# Substitutions in a minibinder directed at a plant PHD-type zinc finger protein

The target, a PHD-type zinc finger domain-containing protein from flowering plants (Mesangiospermae), possibly shown as a single domain: MSKKSNEEDLAEGYCFICKDGGNLRVCDFRNCLKAYHPDCLDKDPIFLESDECWTCGWHYCCICKRAAAIQCYCCPKSVCGTDSCIKEAVFVQVKKKAKGFCSHCLKLAILIEENKDVDSDGVRSV

The starting binder, of 65 residues: MKEDEIIERMKRLRKKEIDRYKKSGKSKNKIKIAFIIGALIDIALYDDEDEVKEVLSEAKEKLNQ

Here is the predicted structure of the unmutated complex.
Amino acid sequence: MSKKSNEEDLAEGYCFICKDGGNLRVCDFRNCLKAYHPDCLDKDPIFLESDECWTCGWHYCCICKRAAAIQCYCCPKSVCGTDSCIKEAVFVQVKKKAKGFCSHCLKLAILIEENKDVDSDGVRSV
Amino acid sequence: MKEDEIIERMKRLRKKEIDRYKKSGKSKNKIKIAFIIGALIDIALYDDEDEVKEVLSEAKEKLNQ
């Protein structure tokens, strides 16, 4: 049942940091809908009950903390778009998009490409 | 628009990586891999396949010594 409600579950069904479900606090930035465990943010569980407006780090440059211009597809890392911050964070922007990949996701993306070459049946066998 | 083909392929890939994560029991990187595969598929389908190659090429350059 929860799997068949993917729209609701994807919006609030997993932590943007660890990709596990559970009790999540949703970012209050307009139309963001990313959700987080308090523990993954180093916050006490009472954070789930807070009424204060809270916006997640996906909206701020991880280097200079100014407004994000390029956001990672898969984790709450972002950069403001200046060349120095992009280089320091080791970000790759998808051409013509306000999205891209942070250094951790880039390392995993390279492993994905390499692992497909190692095992032609890897998608089916394991 | 290709009906549900894109969604069904993403569901299958995501399910396989989630199953591998549960079976391995060790690395949170495997569940994250499923999400990265989904993003790369979206880029290939809605932008173009050459963009995926460019992203990976730039990643290798920036992360190699």

The site combines a helical stretch of the target, including Leu106, Leu108, Ile110 and Ile112, with loops bearing Tyr14, Lys19, Tyr73, Cys74, Val92, Lys95 and Phe101. The binder meets it with its second and third helices. All structures and outcomes here reflect computational prediction rather than laboratory measurement.

Each mutant is compared with its parent, the best design so far. Residues belong to the binder unless assigned to the target.

1. The first mutant has aspartate in place of Asn29, glutamine in place of Ala39 and isoleucine in place of Glu51. The old residues touch, respectively, target Leu108, target Tyr73 and Phe101, and target Val94 and Lys95, whose backbone Glu51 hydrogen-bonds. The set is predicted to be tolerated, and the parent stays. Gln39 keeps both aromatic contacts, while Asp29 only grazes target His104 and Ile51 target Val94. Position 39 apparently has room to spare, and the hydrogen bond seems dispensable.

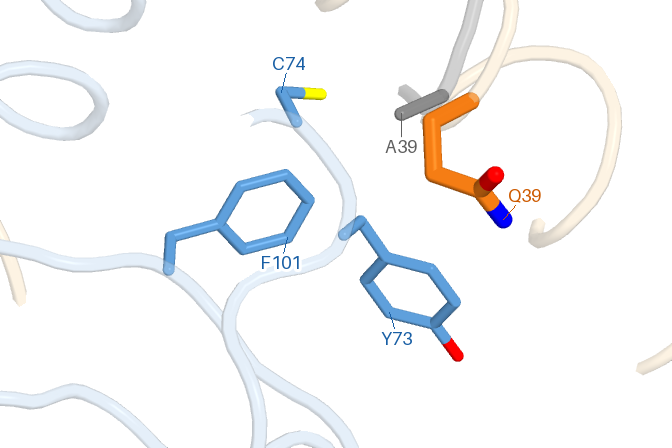
Glutamine in place of Ala39 near target Tyr73, Cys74 and Phe101, with the old side chain gray, the new one orange and target residues blue. Here and below, any dashes link polar atoms that lie close in one sampled model; only those that persist from model to model count as bonds in the text.

2. Tyrosine goes in place of Asn29, and tryptophan in place of both Phe35 and Leu63. Asn29 touches target Leu108, Phe35 rests against target Tyr14 and Lys19, and Leu63 meets target Val90, Leu106 and Lys107. The combination is predicted to be damaging. No reliable complex emerges, so crowding by the larger rings is only a conjecture.

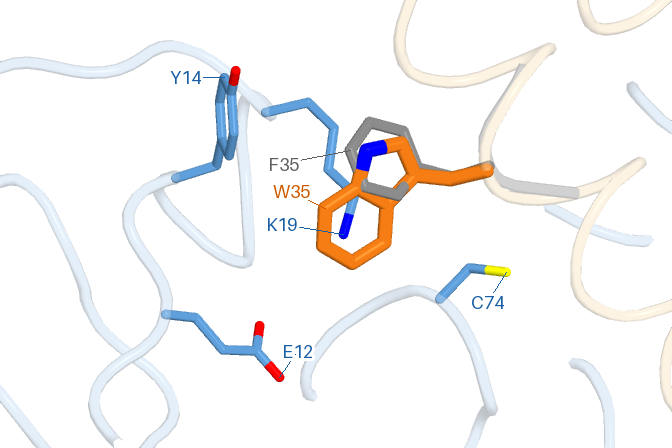
Tryptophan in place of Phe35, with target Tyr14, Lys19 and Cys74.

3. Methionine in place of Ala59 accompanies phenylalanine in place of Leu63. Both old residues touch target Leu106, with Ala59 also meeting target Ile110. This pair is predicted to be damaging, and the binder's placement becomes uncertain. Added bulk one turn apart may hold the third helix off the target.

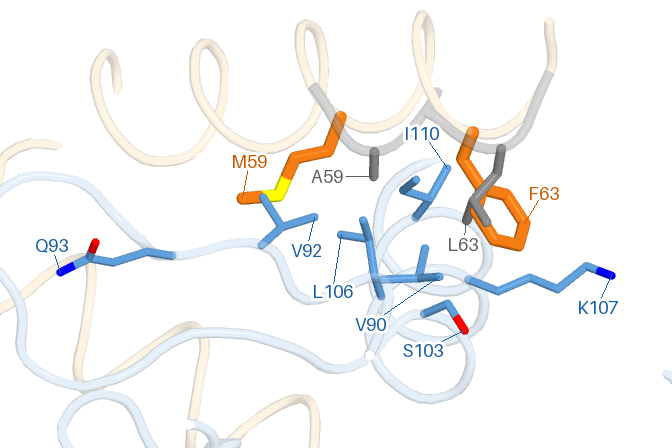
Methionine in place of Ala59 and phenylalanine in place of Leu63, with target Val90, Leu106 and Ile110.

4. This mutant carries isoleucine in place of Arg14, a first-helix residue without persistent target contact, and aspartate in place of Glu51, which meets target Val94 and Lys95. The prediction is that they are damaging. No dependable arrangement is available to explain why. Since mutant 1 tolerates isoleucine at 51, losing the glutamate alone seems an insufficient reason.

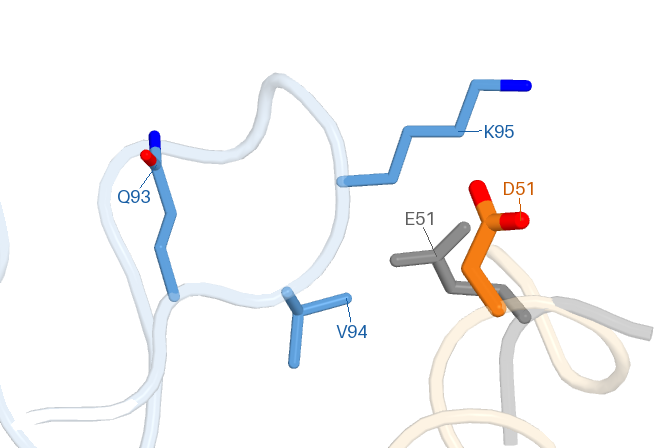
Aspartate in place of Glu51, with target Gln93, Val94 and Lys95.

5. Arginine is put in place of Lys16, which has no lasting target contact, and leucine in place of Lys32, which lies against target Lys19, His104 and Leu108. The substitutions are predicted to be advantageous, and this mutant becomes the parent. Arg16 remains unengaged, while Leu32 contacts target Cys74, Cys105 and Leu108. Leucine probably suits this nonpolar patch and removes a positive charge from beside target Lys19, although its effect is not isolated.

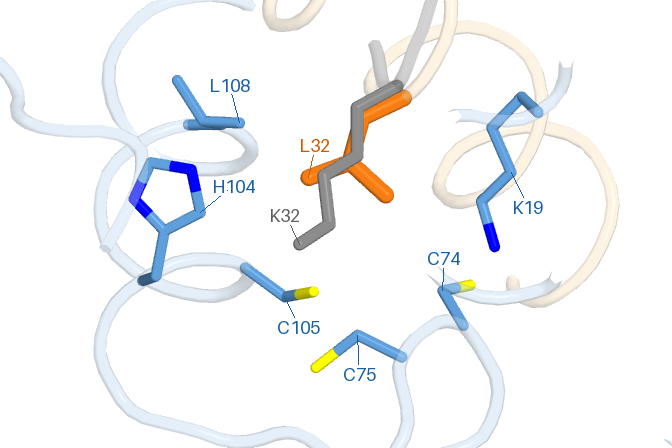
Leucine in place of Lys32, with target Lys19, Cys74, Cys105 and Leu108.

6. Lysine in place of Arg9, which does not engage the target, is paired with alanine in place of Leu32, the residue against target Cys74, Cys105 and Leu108. The result is predicted to be damaging. Lys9 is also unengaged, Ala32 merely brushes target Lys19 and Leu108, and Ile33 loses target Leu108. A methyl group is probably too small to cover the patch.

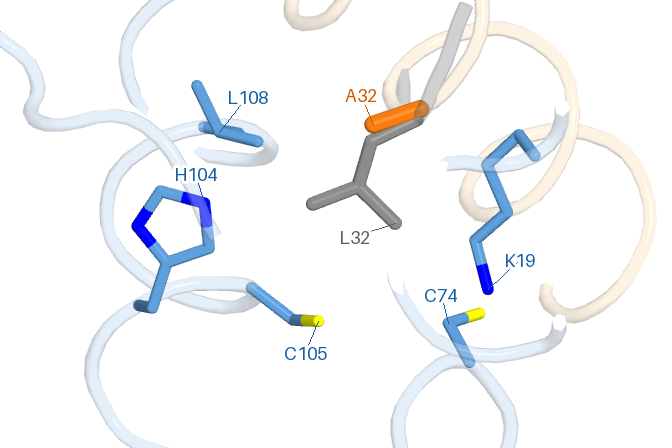
Alanine in place of Leu32, with target Lys19, Cys74, Cys105 and Leu108.

7. The third helix receives aspartate in place of Glu54, which forms a salt bridge with target Lys95, and isoleucine in place of Leu56, which touches target Ala109. Together they are predicted to be tolerated, leaving the parent unchanged. The shorter Asp54 loses the bridge, while Ile56 keeps target Ala109 and adds Glu113. Either the bridge contributes little or the added contact offsets its loss.

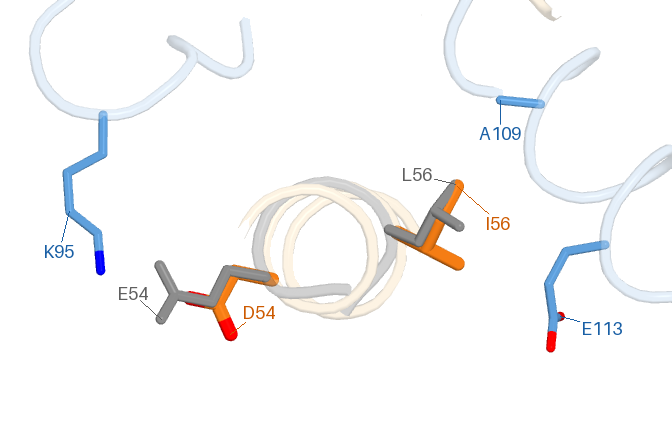
Aspartate in place of Glu54 and isoleucine in place of Leu56, with target Lys95, Ala109 and Glu113.

8. Here glutamate stands in place of Asp47, valine in place of Leu56 and methionine in place of Ala59. Asp47 pairs with target Lys97, Leu56 touches target Ala109, and Ala59 meets target Leu106 and Ile110. The mutant is predicted to be severely damaging to the interface, and the binder cannot be placed reliably. Met59, shared with mutant 3, is a plausible but unproven cause.

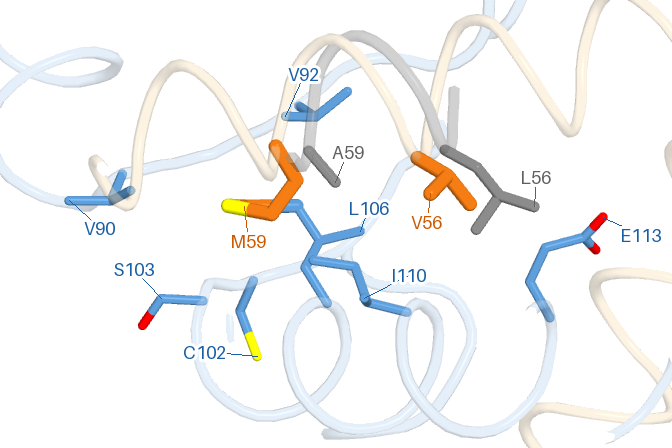
Methionine in place of Ala59 and valine in place of Leu56, with target Leu106, Ile110 and Glu113.

9. The substitutions are arginine in place of Lys26, leucine in place of Ile37 and lysine in place of Ala39. Lys26 is an unengaged loop residue, Ile37 skims target Ile112, and Ala39 touches target Tyr73 and Phe101. They are predicted to be highly advantageous, and the mutant becomes the parent. Arg26 forms a salt bridge with target Asp20, Leu37 settles against target Ile112, and Lys39 retains both aromatic partners, though Ile43 loses target Tyr73. The new charge pair, closer nonpolar contact and lysine's long chain beside the rings may all contribute.

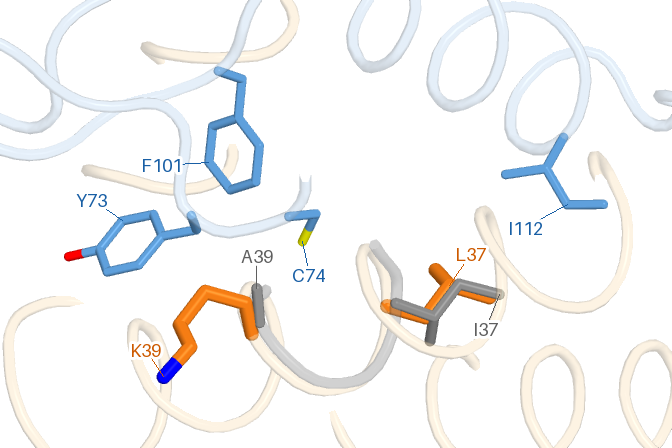
Leucine in place of Ile37 and lysine in place of Ala39, with target Tyr73, Phe101 and Ile112.

10. Methionine goes in place of Tyr21, glutamate in place of Asn29 and valine in place of Leu63. In this parent, Tyr21 hydrogen-bonds to target Asp20, Asn29 to target His104 and the Val118 backbone, and Leu63 touches target Val90, Leu106 and Lys107. The set is predicted to be strongly damaging. Those hydrogen bonds disappear, Val63 trades target Val90 for Ile110, and Ser27 and Lys30 lose links to target Asp119 and Asp117, respectively. Disruption of this polar network is a likely reason.

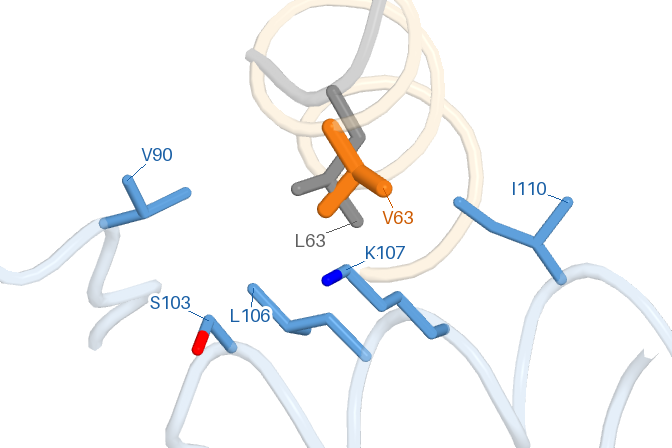
Valine in place of Leu63, with target Val90, Leu106, Lys107 and Ile110.

11. Lysine in place of Arg20, which has no regular target partner, comes with alanine in place of Ile31, which leans on target Lys19. These are predicted to be very damaging. Lys20 stays unengaged and Ala31 still touches target Lys19, while Lys30 loses its bridge to target Asp117. The contacts do not readily explain so large an effect.

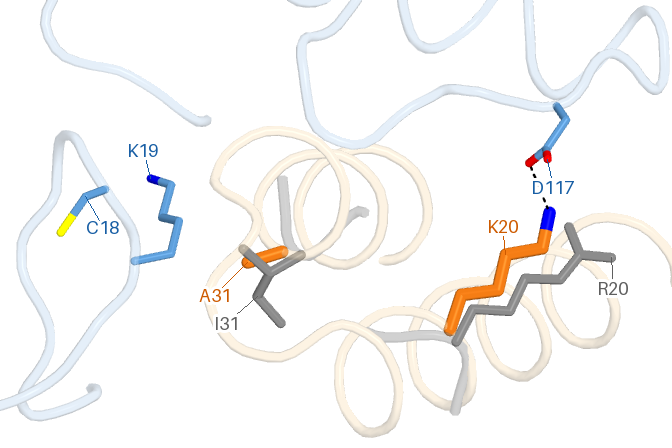
Alanine in place of Ile31 and lysine in place of Arg20, with target Cys18, Lys19 and Asp117.

12. This mutant has isoleucine in place of Ala59 and phenylalanine in place of Lys62. Ala59 faces target Leu106 and Ile110, while Lys62 touches target Val90 and hydrogen-bonds to the target's Phe91 backbone. The pair is predicted to be severely damaging, with no trustworthy complex. Another enlargement at 59 suggests tight space there, though the loss of Lys62 may also matter.

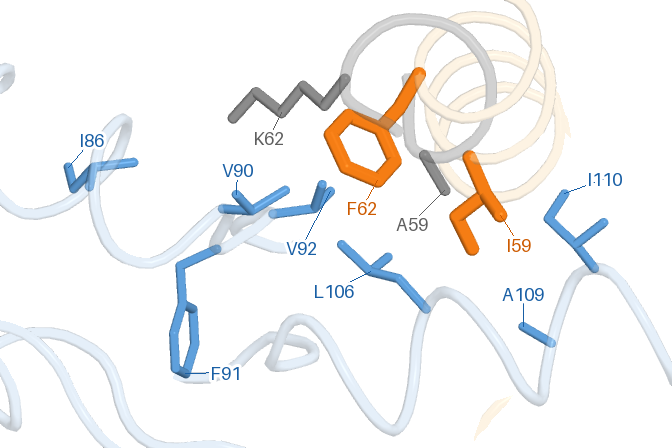
Isoleucine in place of Ala59 and phenylalanine in place of Lys62, with target Val90, Phe91, Leu106 and Ile110.

13. Aspartate in place of Phe35, which rests on target Tyr14 and Lys19, is combined with isoleucine in place of Glu58, which touches target Val92. The change is predicted to be damaging. Ile58 keeps its partner. Asp35 bridges to target Lys19 and touches Cys74 but gives up target Tyr14, and Asn29 loses its bond to target His104. An exposed salt bridge may be poor compensation for aromatic contact.

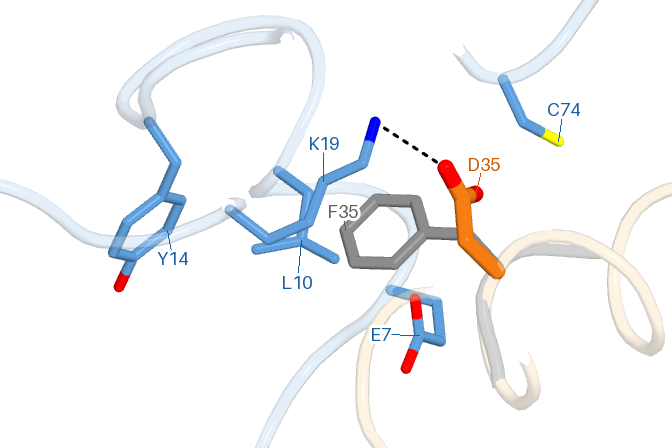
Aspartate in place of Phe35, with target Tyr14, Lys19 and Cys74.

14. The second helix takes lysine in place of Ile33, aspartate in place of Phe35 and serine in place of Gly38. Ile33 touches target Leu108, Ile112 and Val118, Phe35 touches target Tyr14 and Lys19, and Gly38 has no consistent partner. The trio is predicted to be damaging. Lys33 loses target Val118, Asp35 behaves as before, Ser38 adds no contact, and the Arg26 bridge to target Asp20 breaks. Charges probably suit these nonpolar contacts poorly.

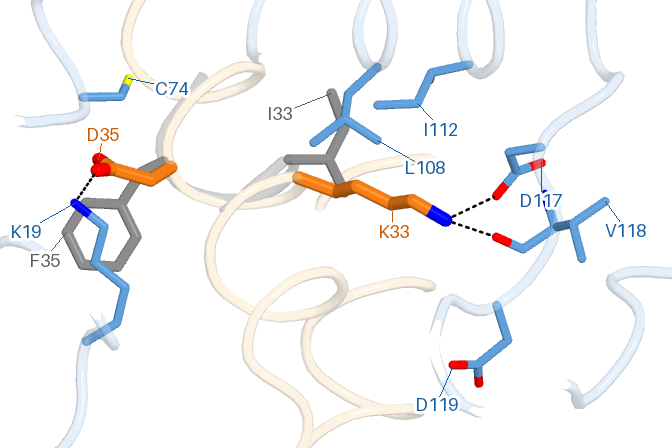
Lysine in place of Ile33 and aspartate in place of Phe35, with target Lys19, Leu108, Ile112 and Val118.

15. Aspartate in place of Phe35 is joined by arginine in place of Glu54 and isoleucine in place of Val55. The old residues meet, respectively, target Tyr14 and Lys19, target Lys95, and target Val92 and Phe101. This combination is predicted to be highly damaging. Asp35 again loses target Tyr14, Ile55 keeps its partners, and Arg54 swaps the salt bridge for a hydrogen bond to the target's Gln93 backbone. Arg26, Asn29 and Lys30 also lose polar links. Since mutant 7 tolerates losing the bridge at 54, repulsion from target Lys95 may be the added cost.

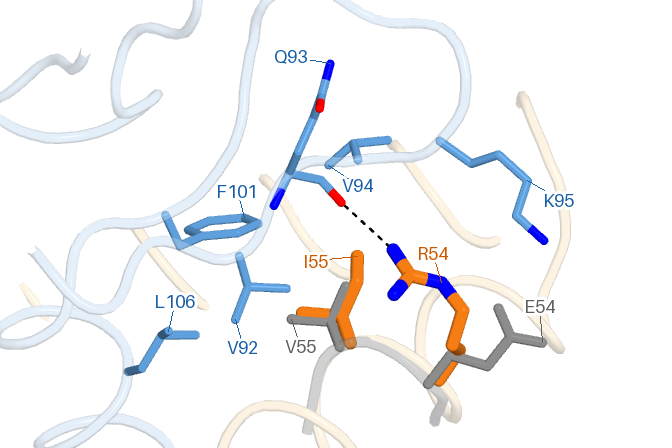
Arginine in place of Glu54 and isoleucine in place of Val55, with target Val92, Gln93, Lys95 and Phe101.

16. Proline goes in place of the unengaged Met1, aspartate in place of Phe35 (against target Tyr14 and Lys19) and arginine in place of Glu54 (paired with target Lys95). The outcome is predicted to be strongly damaging. Pro1 makes no lasting contact, and Asp35 and Arg54 repeat their contacts from mutant 15. Arg9 gains a bridge to target Glu113, but Ser27 and Asn29 lose hydrogen bonds. The two shared substitutions are the likeliest cause.

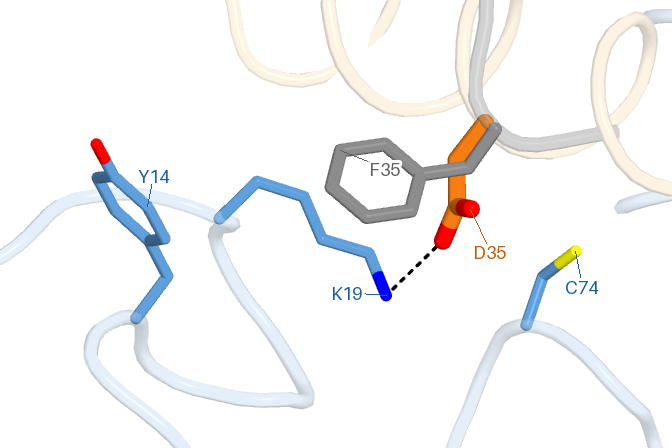
Aspartate in place of Phe35, with target Tyr14, Lys19 and Cys74.

The best design overall is mutant 9: MKEDEIIERMKRLRKREIDRYKKSGRSKNKILIAFILGKLIDIALYDDEDEVKEVLSEAKEKLNQ

It carries Arg16 and Leu32 from mutant 5, together with Arg26, Leu37 and Lys39. Its interface is confidently modelled and is predicted to be far better than the starting one. Arg16 now hydrogen-bonds to target Asn115.

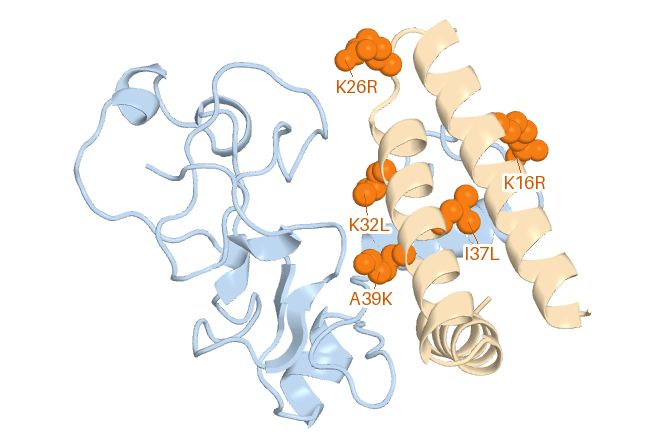
The final complex, with the target pale blue, the binder pale orange and side chains that differ from the start as orange spheres.

For this target, the predictions favor a largely nonpolar second-helix face. Leu32, Ile33, Ile36 and Leu37 cover target Cys74, Cys105, Leu108 and Ile112, while Phe35 meets target Tyr14. Leu40 and Ile43 contact target Phe101, beside which position 39 accepts a long side chain such as lysine. On the third helix, they favor a small residue at 59 and leucine at 63, both against target Leu106.

Around this core, they favor complementary polar groups: Tyr21 and Arg26 toward target Asp20, Asn29 toward target His104, and Ser27 and Lys30 toward the target's acidic Asp117–Asp119 segment. They disfavor bulk at 59 or 63, alanine at 31 or 32, aspartate at 35 and arginine at 54. Because every mutant combines substitutions, these single-position preferences remain inferences.